# Reshaping a minibinder against a DUF1844 protein

The target was a DUF1844 domain-containing protein from Verrucomicrobiaceae, possibly one domain of a larger protein. Its binding site was mostly helical, with a loop alongside.

Target sequence: MMDNDPRFADFVILQAQNAGMFLGQVPNPVSGQPEIRIEAARSVLDSLEMLENKTTGNRTPEEDKLLQTALLNLRSLYSEVEARKPPGES

Starting binder, 63 residues: PNFFAGILADKADLKEVIKRFEKRLKELKEEAAKTGSEVAKTLAIMYKAYIKNLKEAEKEKNQ

Predicted structure:
Amino acid sequence: MMDNDPRFADFVILQAQNAGMFLGQVPNPVSGQPEIRIEAARSVLDSLEMLENKTTGNRTPEEDKLLQTALLNLRSLYSEVEARKPPGES
Amino acid sequence: PNFFAGILADKADLKEVIKRFEKRLKELKEEAAKTGSEVAKTLAIMYKAYIKNLKEAEKEKNQ
């Protein structure tokens, strides 16, 4: 029986916060303005996907639920933001 | 607008995450004051925002 590792949850939540910022869901706290940074958001998704891959079979049900929920929501948001290209396409 | 509330819907320990993030913020503020580290100053700004967002999400989940 595995115990939760609070560092796992903290890392996932921290990365979700950064991805949300890079995808324009909250303002950048340094600049005070929403700034979409697609490549930075991709990098965060890569990190969470790496974590998923490297911890396969080694997550508690709670850790798995948090990680899978984060990935589902972030992938959906990333796809939506990426699909919204700058105006000027014709 | 709480993207984070959707992520946290099934977790019971959001208060503990906030406590750990608040501890980290205190450490970053102390490091910035002691050393003048620009990295610590920037991270303190970031952690203050992380905590604010989590507290807002907690409030929405408890409503």

The site offered greasy side chains such as I13, L14, M21, L66, L74 and L77, polar ones such as D10, Q17 and K65, and loop residues including P29 and V30. All three binder helices met it. Every structure and outcome here was computed, and none was measured. Each variant was built on the running best and compared with it.

## I7V and R20K

Binder I7 lay against target A70 and N73, while R20 touched target P6 and formed a salt bridge with target D10. Changing both was predicted to destabilize the complex severely, and no reliable binding arrangement emerged. Valine is shorter than isoleucine, and lysine lacks arginine's broad hydrogen-bonding head, so either could have been responsible.

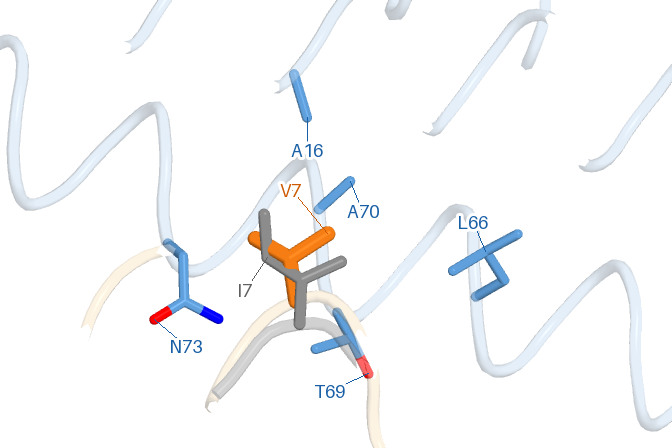
I7V near target A70 and N73, with the old side chain gray, the new one orange and target residues blue. Here and below, any dashes link polar atoms that lie close in one sampled model; some don't hold up in repeat predictions, and the text doesn't count them.

## D10R and R20N

The binder's D10 formed a salt bridge with target K65, and R20 formed one with the target's D10. This variant was predicted to be far less stable. R10 touched target K65 and L66 and hydrogen-bonded to T69, while N20 hydrogen-bonded to target D10. Losing the salt bridges, and putting positive charge beside K65, plausibly outweighed those bonds.

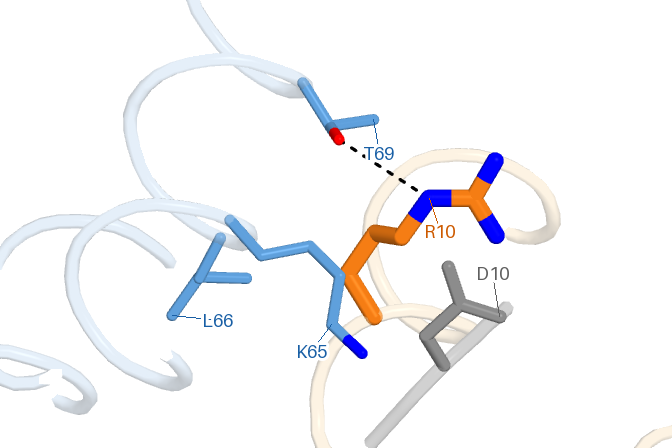
D10R beside target K65, L66 and T69.

## D10A and M46F

Again binder D10 was paired with target K65, while M46, in the third helix, contacted target M21, P29 and V30. Together, these changes were predicted to stabilize the complex, and the variant became the running best.

A10 nestled against target K65, L66 and T69, F46 kept methionine's partners, and binder K11 gained a salt bridge to target E62. A rigid ring may have suited the greasy patch, though neither change was tested alone.

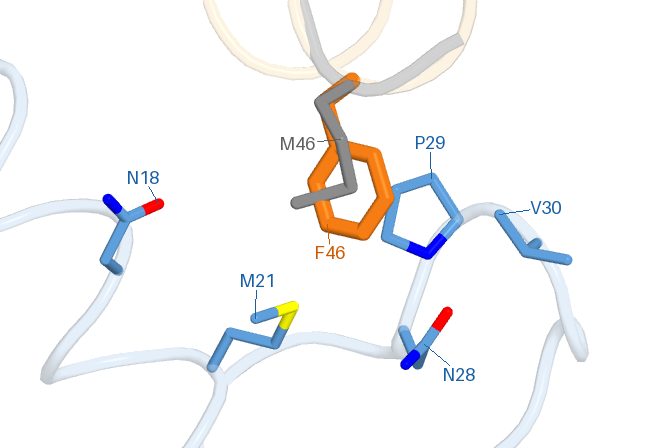
M46F among target M21, P29 and V30.

## F4D and R20Q

Binder F4 rested against target Q17 and V26, and R20 still paired with target D10. The prediction was a large destabilization, with no trustworthy placement of the binder. Putting a charge where a ring had packed and removing a salt bridge could each have been costly.

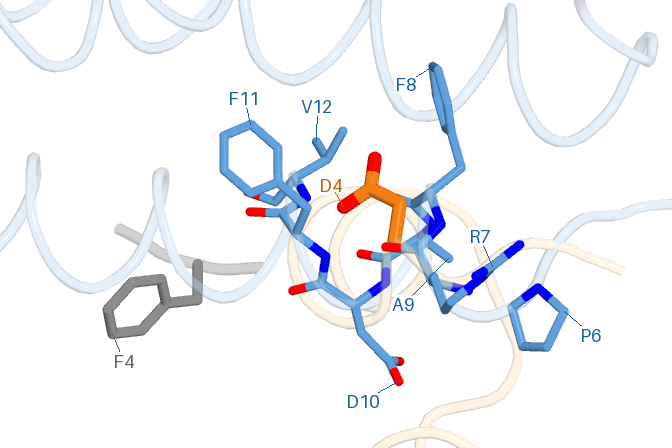
F4D, with the variant laid onto the earlier design's pose and target residues P6 through V12 drawn.

## F3Y and K11V

Binder F3 sat among target G20, Q25, L74 and L77. K11, in a loop, touched target A9 and L66 and paired with E62. The pair was predicted to stabilize the complex, and both were carried forward.

Y3 kept the ring's contacts and added a hydrogen bond to the target's A16 backbone. V11 gave up the salt bridge and lay against target I13 and L66. Either the new bond or the greasier contact might explain the gain.

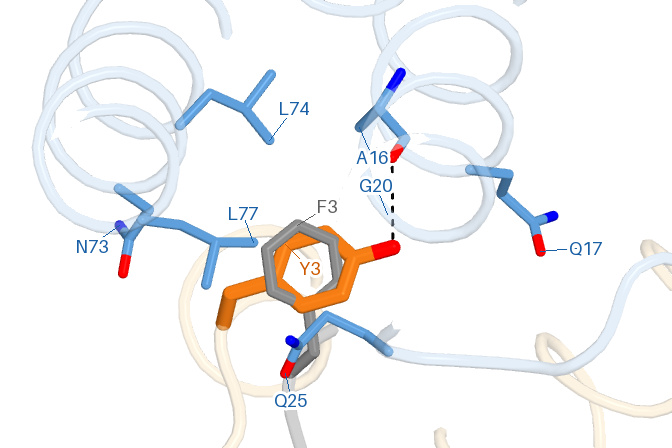
F3Y near target A16, G20, Q25, L74 and L77.

## G6R and K61L

Binder G6 only grazed target T69 and N73, and K61 had no lasting contact. Predicted stability rose, making this the running best. R6 lay against target N73, binder F4 gained target I13 and A16, and L61 stayed off the interface. Replacing flexible glycine may have steadied the first helix, but its contribution was not isolated.

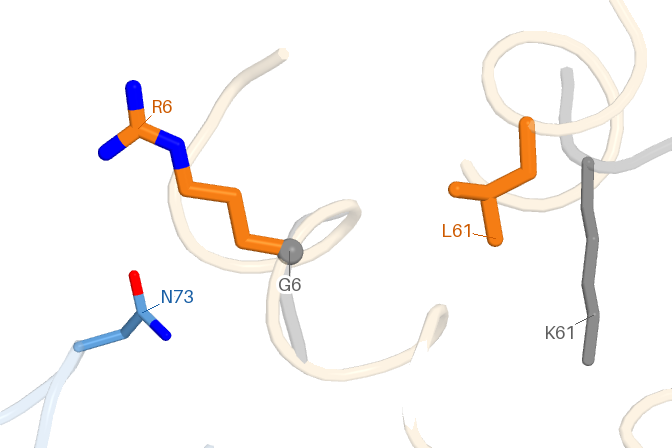
G6R and K61L, with target N73.

## F46Y and N53T

Binder F46 covered target M21, P29 and V30, and N53 hydrogen-bonded to target Q17. The changes left predicted stability about level and were not kept. Y46 held the same partners, while T53 merely brushed Q17 and V26, suggesting that the asparagine's bond was dispensable.

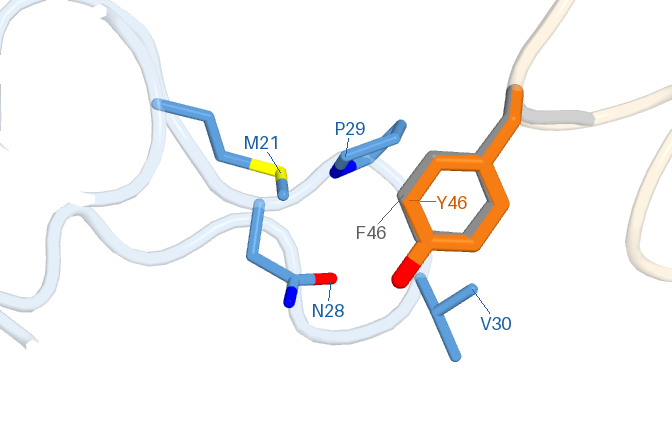
F46Y beside target M21, P29 and V30.

## L8K and V11I

Binder L8 and V11 both touched target I13, and V11 also reached L66. This combination was predicted to destabilize the complex. K8 lost steady contact, I11 touched only I13, and binder F4 slipped off I13 and A16. Thinner hydrophobic cover around I13 was a likely cause.

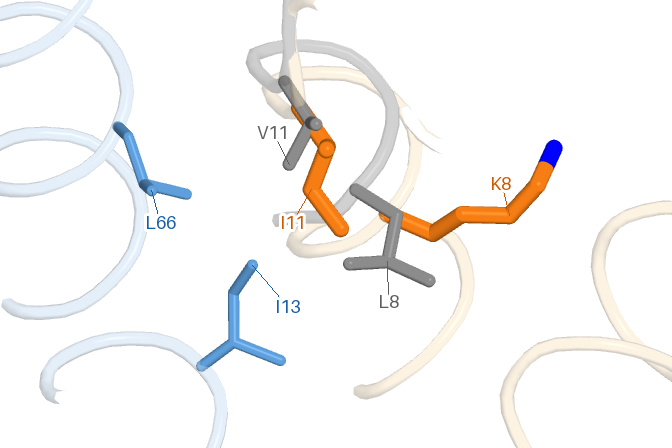
V11I and L8K near target I13 and L66.

## Y3F and A9D

Binder Y3 hydrogen-bonded to the target's A16 backbone, whereas binder A9 had no regular partner. Predicted stability scarcely moved, so the running best stood. F3 kept the ring contacts and added target N73, and D9 made no lasting contact. The tyrosine's hydroxyl therefore seemed optional.

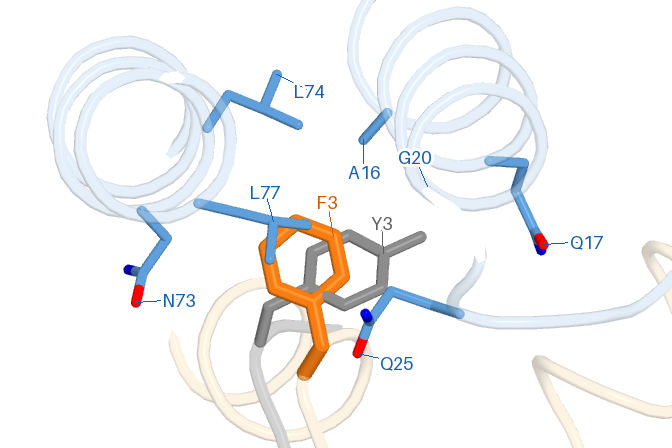
Y3F among target A16, G20, Q25, N73, L74 and L77.

## F4L and L28F

Binder F4 spanned target I13, A16 and Q17, while L28 was off the interface. The variant was predicted to be about as stable and was set aside. L4 retained only Q17, binder Y3 gained packing against A16, and F28 stayed clear. A smaller hydrophobic residue apparently sufficed at position 4.

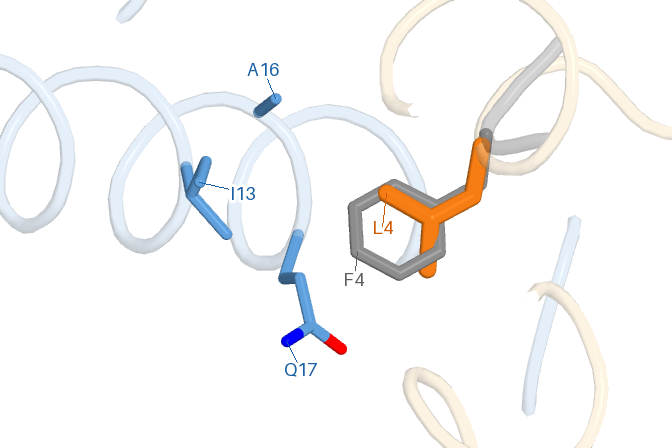
F4L beside target I13, A16 and Q17.

## L8M and A12P

Binder L8 contacted target I13, and A12, in the loop, skimmed target E62. These changes were neutral for predicted stability and were dropped. M8 still met I13, and P12 settled against E62. Methionine presumably preserved enough of leucine's greasy contact.

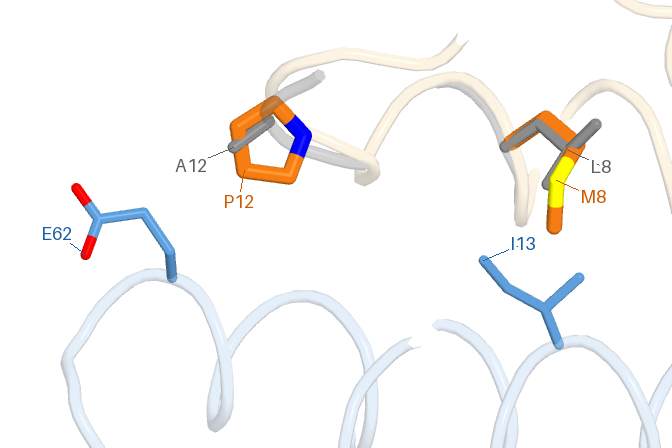
L8M and A12P with target I13 and E62.

## V17F and I45M

Binder V17 touched target I13, and I45 touched target P29. Replacing them was predicted to destabilize the complex. F17 spread across target A9, D10 and I13, M45 traded P29 for V30, and binder F4 lost I13 and A16. The larger ring may have crowded this area, though the shift at position 45 could also have mattered.

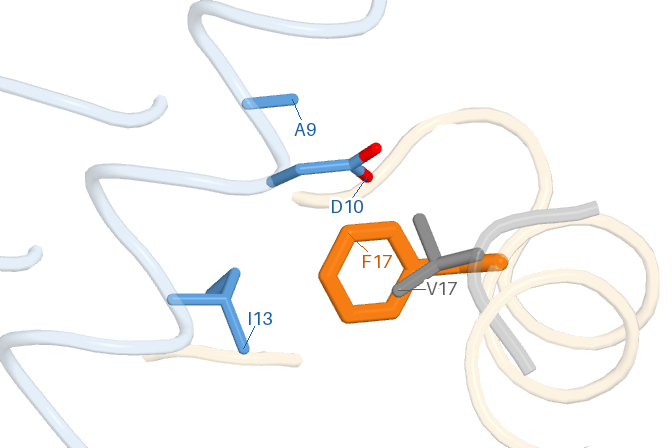
V17F against target A9, D10 and I13.

## R20M and L54Y

Binder R20 met target P6 and D10, while L54 lightly touched target I13 and Q17. A sharp destabilization was predicted, and the binder could not be placed with confidence. Methionine cannot form the salt bridge, and tyrosine's bulk may have added trouble.

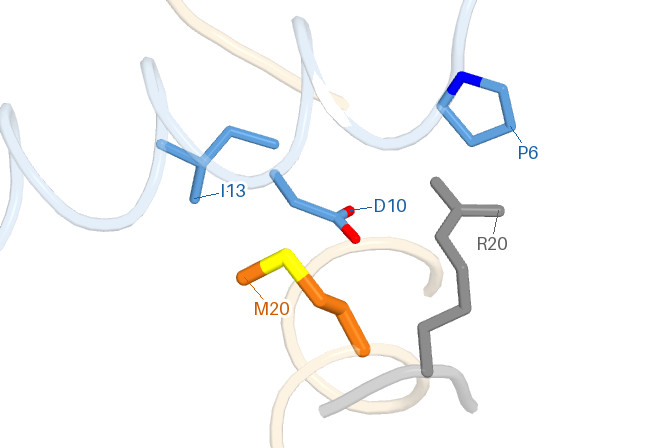
R20M near target P6, D10 and I13.

## Y3H and A9P

Binder Y3 sat among target G20, Q25, L74 and L77 and bonded to the A16 backbone, while binder A9 lacked a steady partner. The variant was predicted to destabilize the complex greatly.

H3 only brushed target Q25, and P9 met L66, T69 and A70, suggesting a displaced first helix. Histidine is smaller and more polar than tyrosine, and proline disrupts helices, so both were suspects.

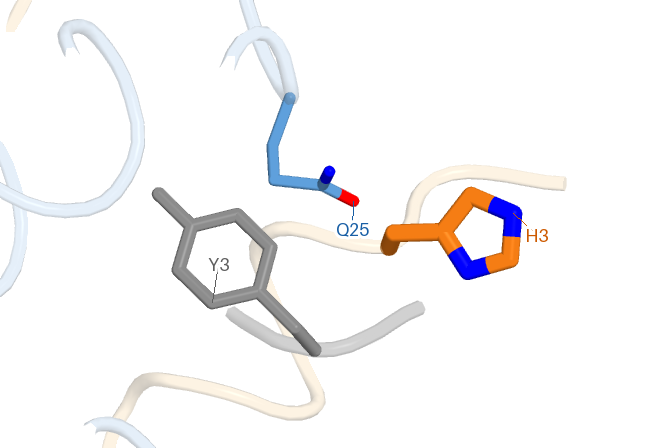
Y3H near target Q25, with the old binder laid onto the new pose.

## A12P and I51V

Binder A12 grazed target E62, and I51 had no persistent contact. Predicted stability was essentially unchanged, and neither change was kept. P12 again leaned on E62, while V51 remained off the interface, where trimming apparently mattered little.

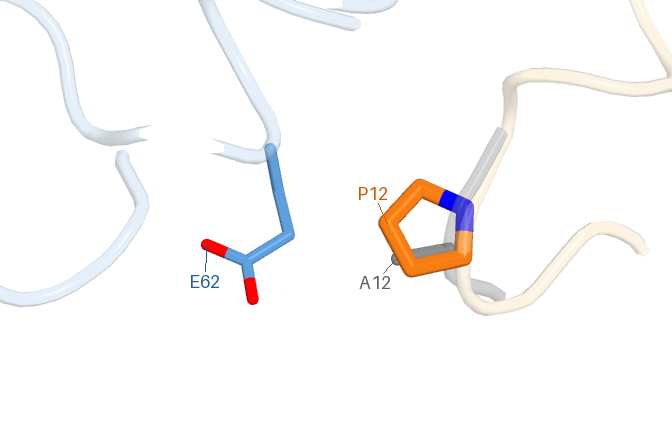
A12P beside target E62.

## A12P and K29E

Binder A12, at the edge of target E62, was changed along with K29, which had no steady partner. Once more the predicted complex was about as stable, and the running best stayed. P12 touched E62, and E29 made no lasting contact. The loop seemed to tolerate proline without profiting from it.

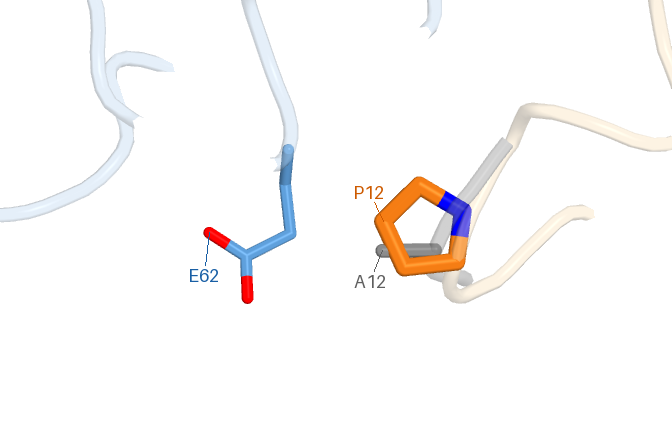
A12P and neighboring target E62.

## A10E and Y50W

Binder A10 lay against target K65, L66 and T69. Y50 touched target L14 and Q17, hydrogen-bonding to N18 and, through a backbone group, to Q17. The pair made no appreciable difference to predicted stability and was not adopted.

E10 restored a salt bridge to K65. W50 kept the hydrogen bonds but exchanged L14 for M21, V26 and P29. The contacts did not explain why these additions brought no gain.

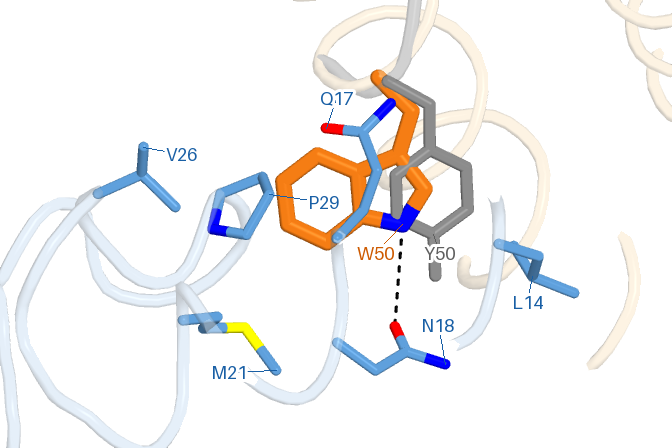
Y50W among target L14, Q17, N18, M21, V26 and P29.

## What this target wants

The overall best design carried F3Y, G6R, D10A, K11V, M46F and K61L. It was predicted to form a far more stable complex than the start, with a confidently modelled interface.

Final binder: PNYFARILAAVADLKEVIKRFEKRLKELKEEAAKTGSEVAKTLAIFYKAYIKNLKEAEKELNQ

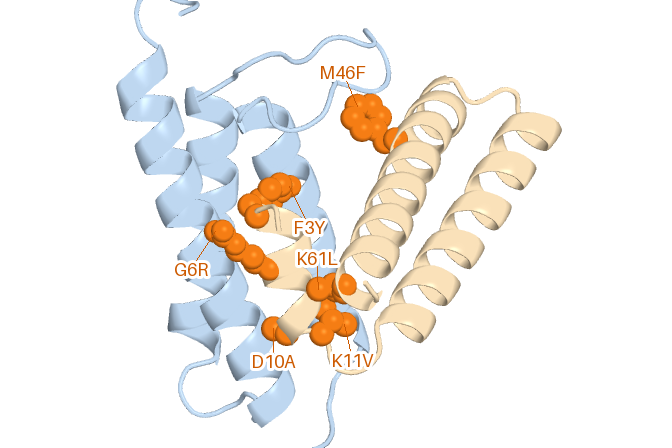
The final complex, with the target pale blue, the binder pale orange and changed side chains as orange spheres.

The predictions favored arginine at binder position 20, paired with target D10. Every variant replacing it fared far worse, although each carried another change. They also favored phenylalanine or tyrosine at position 3, beside target L74 and L77, with isoleucine at 7 nearby.

Around target I13, they favored hydrophobic residues at binder positions 4 and 8 and compact valines at 11 and 17. Alanine or glutamate served at 10, and arginine at 6 met target N73. In the third helix, aromatic residues suited position 46, against target M21, P29 and V30, and position 50, beside Q17 and N18.

Besides losing R20, the changes to avoid, all inferred from paired changes, were charge at binder positions 4 and 8, histidine at 3, proline at 9, arginine at 10 and extra bulk at 17.